The target is a flavin reductase like domain-containing protein.

Target sequence: MSVKEINPLEMKDNVFRLIGQDWLLVSAANGGKTNGMTASWGGFGVLWARPVAFIFIRPTRYTKELVDAQPHMTLSVFDRSMKPMMNYFGTVSGRDEDKIAKSGLTPAERDGYTYFEEARLSIFAKKLYAQPLEEKYFTSTPDAARPKEDPRIYYPERDYHTMYVAEIEKVLIRE

Starting minibinder sequence: GDEDVLKFDLTNEANRLRSFETFLSVVDRIRASGEPATPEQISLLKRMFEKMAKAIPLGDGDAADIMLENIAELEEQ

Modelled complex:
């Protein structure tokens, strides 16, 4: 597969569609193990004078163990034809089976990152900051008449995400 | 119909995948309609979510998160 490196400013995707509808496969490798998780929340922006990704992982995801053990994560986006594979990643735990092997994805390495040859877009991100979201910092006020205005409804088990801020070091497109 | 997936044994991996994809199909049809989701549609989606969450421990299955996200978005409509 031929890949081309681009500047983040050359990305043409609408980021709300890219993340919220096409989804990311958030992956990491450590100690010979690789895992990934399907994610539909996140962001891209500019912080600390560099392009960054904002990635959110619940404390119990197997991928979080790999992300926390070393500095890198890879954010992969696939063509619509690969949606069945992304659905698979969303319904199976990496603690229970080798999701990469069963997915049929072809792992590759570049610049210290593991990525997948089938991805139409690969983003190599190096963590700069990680903070668990904490209940005390939610500024919303619970309102019995409008309970959905409080983002904490997404945490019925109080398993608040960790927010990772990671510098985008490289963007690869498949062409 | 769509609610037939509520009868699936979700300890079976293929059934979890079918149930998740049915959920996404219902969401897609609601969005394509251009109309807000009905209370009945929301109720169906919530039941699918609850069953999925029991079958995959919340801490290690991403489908349940995606289901919850879609339900919350549709309820905001």
């Amino acid at each position: 597969m031929s890949v081309k490196e681009i500047n983040p400013l050359e990305m043409k995707d609408n980021v709300f569609r890219l993340i919220g509808q096409d989804w990311l496969l958030v992956s990491a490798a450590n100690g010979g193990k690789t895992n990934g998780m399907t994610a539909s929340w996140g962001g891209f922006g500019v912080l600390w004078a560099r392009p960054v990704a904002f990635i959110f992982i619940r404390p119990t995801r197997y991928t979080k163990e790999l992300v926390d053990a070393q500095p890198h994560m890879t954010l992969s986006v696939f063509d619509r034809s690969m949606k069945p594979m992304m659905n698979y990643f969303g319904t199976v735990s990496g603690r229970d089976e080798d999701k990469i092997a069963k997915s049929g994805l072809t792992p590759a390495e570049r610049d210290g990152y593991t990525y997948f040859e089938e991805a139409r877009l690969s983003i190599f991100a190096k963590k700069l900051y990680a903070q668990p979201l904490e209940e005390k910092y939610f500024t919303s006020t619970p309102d019995a008449a409008r309970p959905k205005e409080d983002p904490r409804i997404y945490y019925p088990e109080r398993d608040y995400h960790t927010m990772y801020v990671a510098e985008i070091e490289k963007v690869l497109i498949r062409e | 119909g769509d609610e037939d997936v509520l009868k699936f044994d979700l300890t079976n991996e293929a059934n979890r995948l079918r149930s998740f994809e049915t959920f996404l199909s219902v969401v897609d049809r609601i969005r394509a309609s251009g109309e807000p989701a009905t209370p009945e549609q929301i109720s169906l989606l919530k039941r699918m979510f609850e069953k999925m969450a029991k079958a995959i421990p919340l801490g290690d299955g991403d489908a349940a998160d995606i289901m919850l996200e879609n339900i919350a978005e549709l309820e905001e409509q």

All structures and outcomes here are computed predictions rather than measurements, and real binding may differ.

## Round 1: E13Y/R16H

In the starting design, the first reference, binder Glu13 in helix 2 touches target Val92 and pairs with Lys102, near the like-charged Glu97. Binder Arg16 hydrogen-bonds to the backbone of target Thr91. Predicted binding is weaker with both replaced. The variant cannot be placed reliably, so lost polar contacts are only a possible cause, and neither mutation can be singled out.

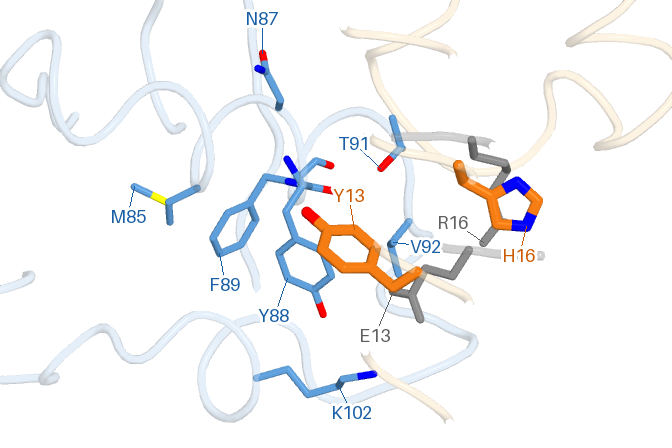
E13Y/R16H overlaid on the reference pose, with old side chains gray, new ones orange, and target residues including Thr91, Val92 and Lys102 blue. These views use one predicted model apiece and draw its polar contacts as dashes; some don't hold up in repeat predictions, and the text doesn't count them.

## Round 2: D62G

Asp62, in the binder loop before helix 4, rests against target Met37, Thr38 and Gly90 and forms a salt bridge with Arg61. Removing its side chain leaves predicted binding about the same, and the reference stays. Gly62 keeps only the backbone hydrogen bond to target Gly90, suggesting that the carboxylate is dispensable here.

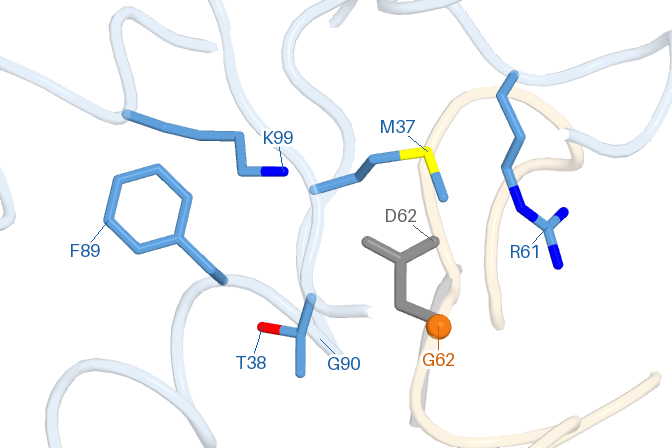
D62G beside target Met37, Thr38, Arg61 and Gly90.

## Round 3: E21F/G61I

Binder Glu21 in helix 2 hydrogen-bonds to target Asn87, while binder Gly61 in the loop just grazes target Arg61 and Gly90. The pair is predicted to destabilize the complex greatly. No reliable binding arrangement emerges. The lost hydrogen bond could matter, as could a branched residue in a loop that may need glycine's flexibility.

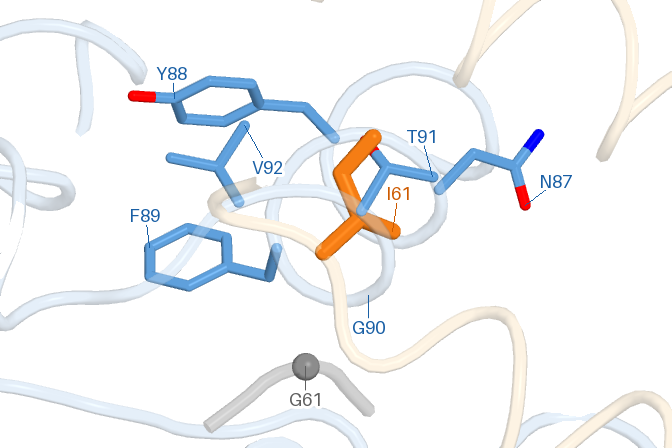
G61I overlaid on the reference pose, with target residues Asn87 through Val92.

## Round 4: D65K

Asp65 in binder helix 4 forms salt bridges with target Arg58 and Arg61. With lysine here, predicted binding is much weaker, and the binder's placement becomes uncertain. Repulsion is the likely reason, since a positive side chain now takes the place of an acid beside these arginines.

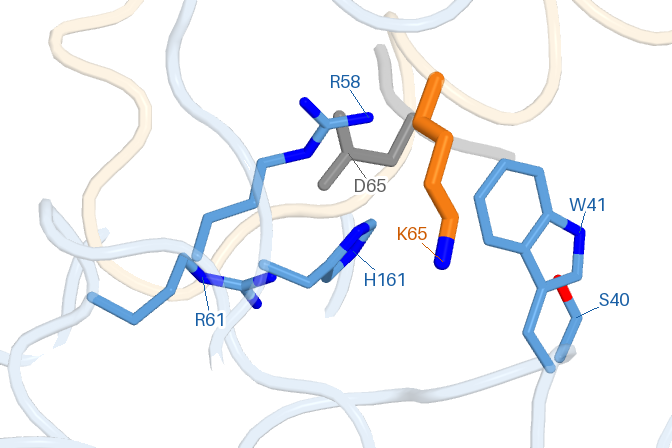
D65K with target Trp41, Arg58, Arg61 and His161.

## Round 5: I66H

Binder Ile66, also in helix 4, lies against target Trp23 and Thr38. Predicted binding is essentially unchanged by histidine, which is not kept. His66 retains those contacts, reaches target Ala39 and Ser40, and hydrogen-bonds to Thr38 and Ser40. The new bonds may only repay the cost of burying a polar ring.

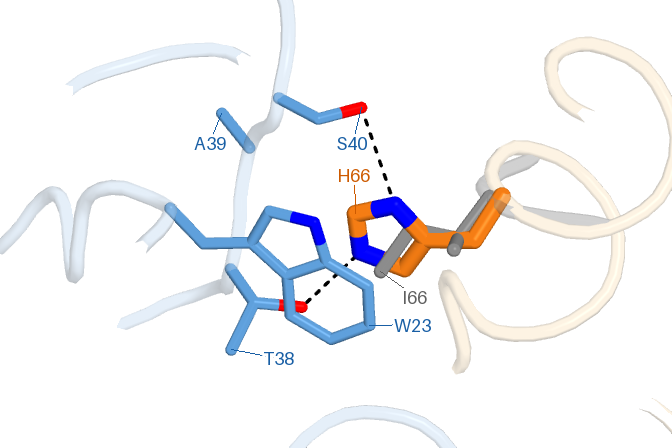
I66H among target Trp23, Thr38, Ala39 and Ser40.

## Round 6: I56Q/L68M

Binder Ile56 in helix 3 touches target Thr91, and binder Leu68 in helix 4 touches target Tyr154. Together the mutations are predicted to stabilize the complex, and this variant becomes the reference.

Gln56 hydrogen-bonds to target Arg58 and Arg61, while Met68 spans target Ile153 and Tyr154. Binder Asp60 gains hydrogen bonds to target Thr63 and Lys99, although binder Asp65 loses its salt bridge to Arg61. An amide plausibly suits the arginines better than a hydrocarbon does, but either mutation could contribute.

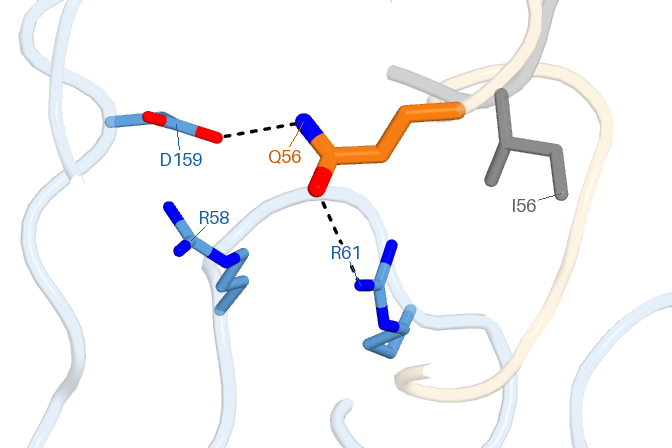
I56Q with target Arg58, Arg61 and Asp159, the earlier binder overlaid on the new pose.

## Round 7: F20V

Phe20 in binder helix 2 sets its ring against target Trp23, Asn87 and Thr91. Valine makes predicted binding far weaker and leaves no dependable model of the interface. Its short side chain probably cannot span the surface that the ring covers.

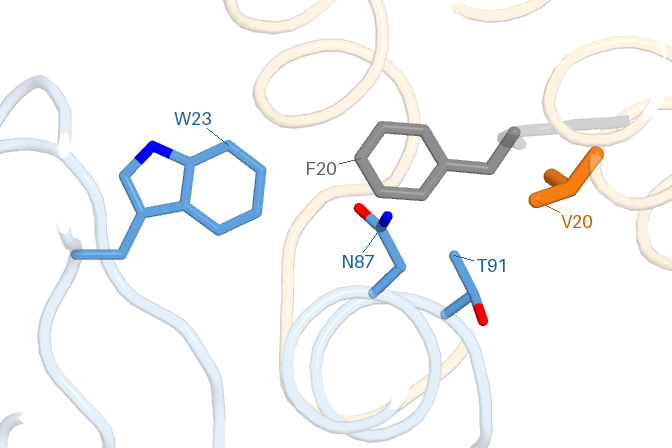
F20V facing target Trp23, Asn87 and Thr91.

## Round 8: E69D

Binder Glu69 in helix 4 hydrogen-bonds to target Ser40 and Trp41. Predicted binding is stronger with aspartate, and the mutation is carried forward. Asp69 keeps the bond to Trp41 and trades Ser40 for a hydrogen bond and packing with target Tyr154. Binder Pro57 also meets target Thr60. The shorter acid appears to fit better between the aromatic side chains.

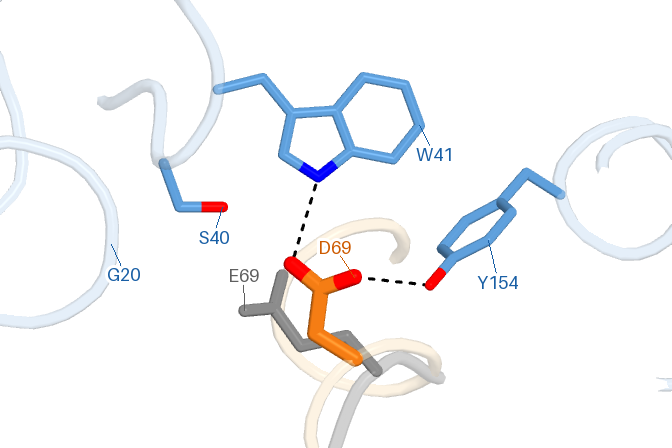
E69D with target Ser40, Trp41 and Tyr154.

## Round 9: E13T/I66W

In the current reference, binder Glu13 touches target Val92 and bonds to the Ser93 backbone, and binder Ile66 contacts target Trp23 and Ser40. The double mutation is predicted to destabilize the complex markedly.

Thr13 keeps only Val92. Trp66 spreads onto target Thr38, Asn87 and Gly90, but binder Phe20 loses Trp23 and binder Glu21 loses its packing on Asn87. The bulky indole may crowd out helix 2, though its effect is not separated from that of Thr13.

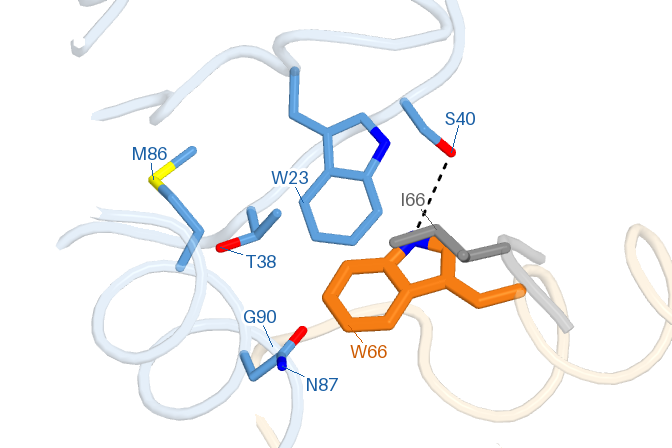
I66W among target Trp23, Thr38, Ser40, Asn87 and Gly90.

## Round 10: D62Q

Binder Asp62 now has a backbone hydrogen bond with target Thr38 and a salt bridge with Arg61. Predicted binding becomes much weaker with glutamine. Gln62 makes only glancing contact, and binder Gln56 loses its hydrogen bonds to target Arg58 and Arg61. Since glycine is tolerated in the starting design, extra length is a likelier cause than lost charge alone.

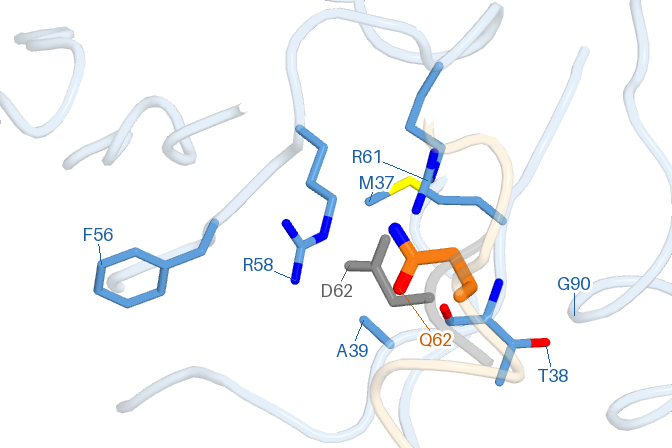
D62Q near target Met37, Thr38, Arg58 and Arg61.

## Round 11: D62H

Histidine replaces the same binder aspartate, the partner of target Thr38 and Arg61. The result is far weaker predicted binding. His62 keeps the backbone bond and leans on target Met37 and Ala39, but binder Gln56 loses a bond to Arg61, and binder Asp60 loses contacts with target Tyr62 and Lys99. Again, a larger residue seems to disturb its neighbors.

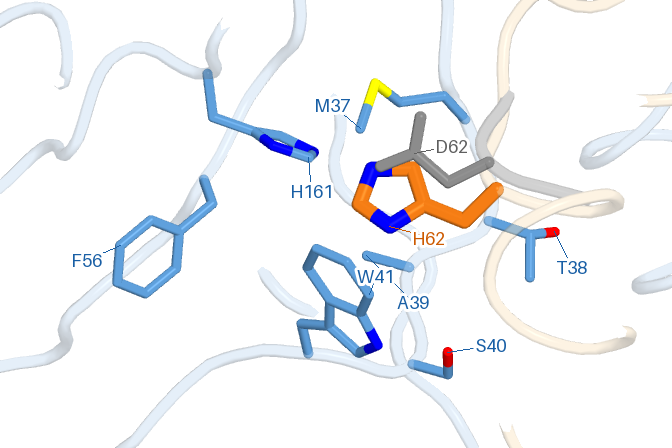
D62H beside target Met37, Thr38 and Ala39.

## Round 12: E13P

Binder Glu13 contacts target Val92 and Ser93 while sitting close to the acidic Glu97. Proline is predicted to stabilize the complex and enters the reference. Pro13 still touches Val92, binder Arg16 gains a salt bridge with target Asp96, and binder Leu17 reaches target Tyr88.

Relief of charge repulsion may help, as may proline's rigidity early in the helix. Tyrosine and threonine also remove the charge, but their accompanying mutations prevent a clean comparison.

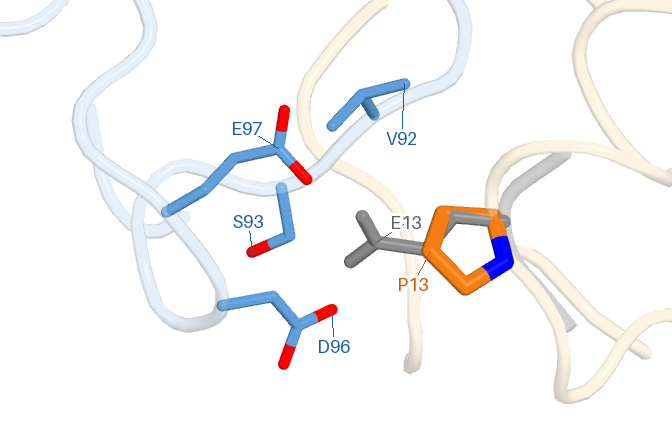
E13P with target Val92, Ser93, Asp96 and Glu97.

## Round 13: L17H/F20N

Binder Leu17 lies on target Asn87 and Tyr88, a helical turn from binder Phe20 on target Trp23, Asn87 and Thr91. These polar replacements are predicted to destabilize the complex severely. His17 keeps leucine's partners, whereas Asn20 retains only Thr91. Lost aromatic packing would agree with round 7, although His17 may share the responsibility.

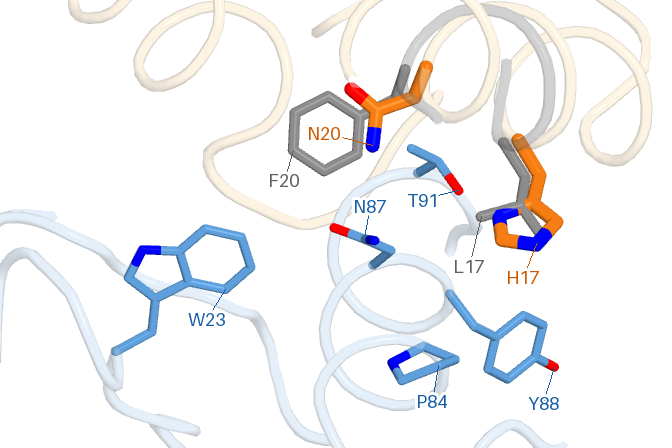
L17H/F20N facing target Trp23, Asn87, Tyr88 and Thr91.

## Round 14: F20Y/Q56P

Binder Phe20 covers target Trp23, Asn87 and Thr91, and binder Gln56 bonds to target Arg58 and Arg61. Changing both gives much weaker predicted binding. The binder shifts, Tyr20 misses Trp23, and Pro56 has no consistent partner. Either the added hydroxyl or proline, which lacks the amide side chain and can distort a helix, could be the cause.

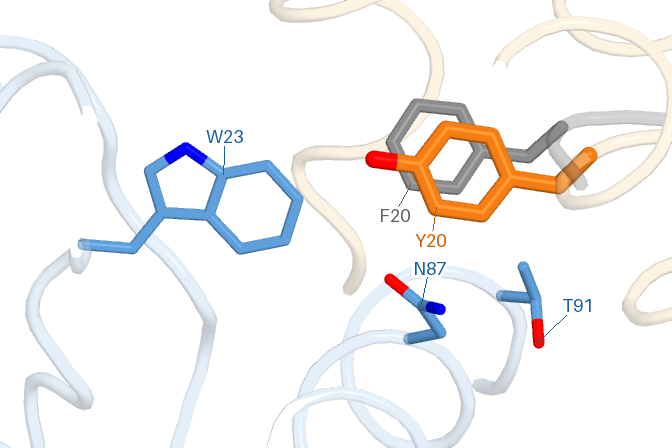
F20Y with target Trp23, Asn87 and Thr91.

## Round 15: M68I

Binder Met68 rests on target Ile153 and Tyr154. Isoleucine has little effect on predicted binding, so the reference holds. Ile68 keeps Tyr154 and exchanges Ile153 for target Trp41, suggesting that this position accepts several hydrophobic shapes.

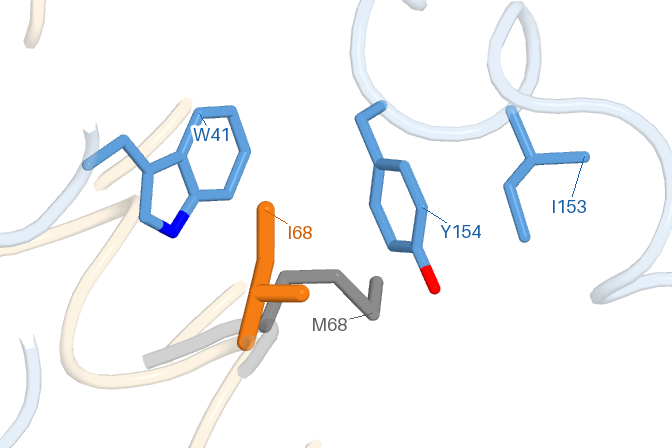
M68I beside target Trp41, Ile153 and Tyr154.

## Round 16: M68L/A72I

Binder Met68, on target Ile153 and Tyr154, returns to leucine. A turn further along helix 4, Ala72, which has no persistent target contact, becomes isoleucine. Predicted binding is stronger, and both mutations are kept. Leu68 and Ile72 each contact Ile153 and Tyr154. A broader hydrophobic patch is a plausible reason, though neither mutation is tested alone.

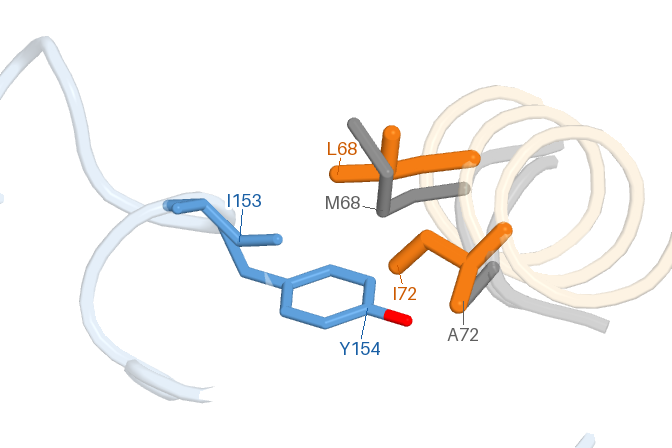
M68L/A72I against target Ile153 and Tyr154.

## The resulting design

The best design in the series is the round 16 variant, which differs from the start by E13P/I56Q/E69D/A72I. Its predicted binding is much stronger than the start's, and its interface is modelled with confidence.

Final sequence: GDEDVLKFDLTNPANRLRSFETFLSVVDRIRASGEPATPEQISLLKRMFEKMAKAQPLGDGDAADIMLDNIIELEEQ

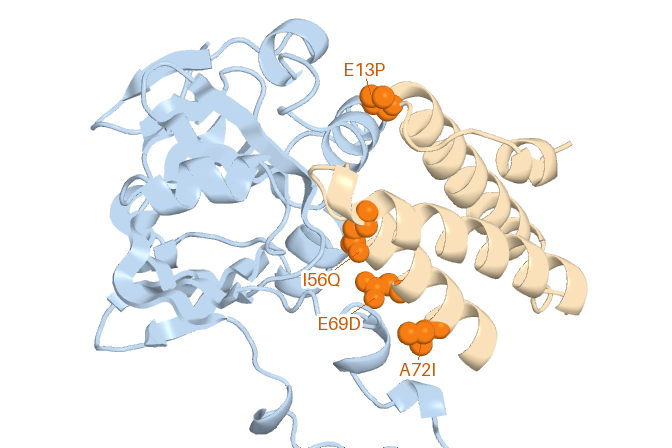
The whole final complex, with the target pale blue, the binder pale orange, and side chains that differ from the start as orange spheres.

## What the predictions favor

On binder helix 2, the predictions favor phenylalanine at position 20 against target Trp23, Asn87 and Thr91, supported by binder Pro13, Arg16 and Leu17. Every variant replacing Phe20 has much weaker predicted binding, though only valine is tested alone.

Around target Arg58 and Arg61, they favor hydrogen-bond acceptors and acids, supplied by binder Gln56, Asp62 and Asp65. Binder Asp60 ties the loop to target Thr63 and Lys99. Small size appears to matter more than charge at position 62, and glycine remains the safer choice at binder position 61.

On helix 4, they favor a short acid at 69 between target Trp41 and Tyr154, aliphatic residues at 68 and 72 over target Ile153 and Tyr154, and a medium-sized residue at 66. They argue against a positive charge at 65, anything larger than aspartate at 62, a small side chain at 20 and, less certainly, tryptophan at 66.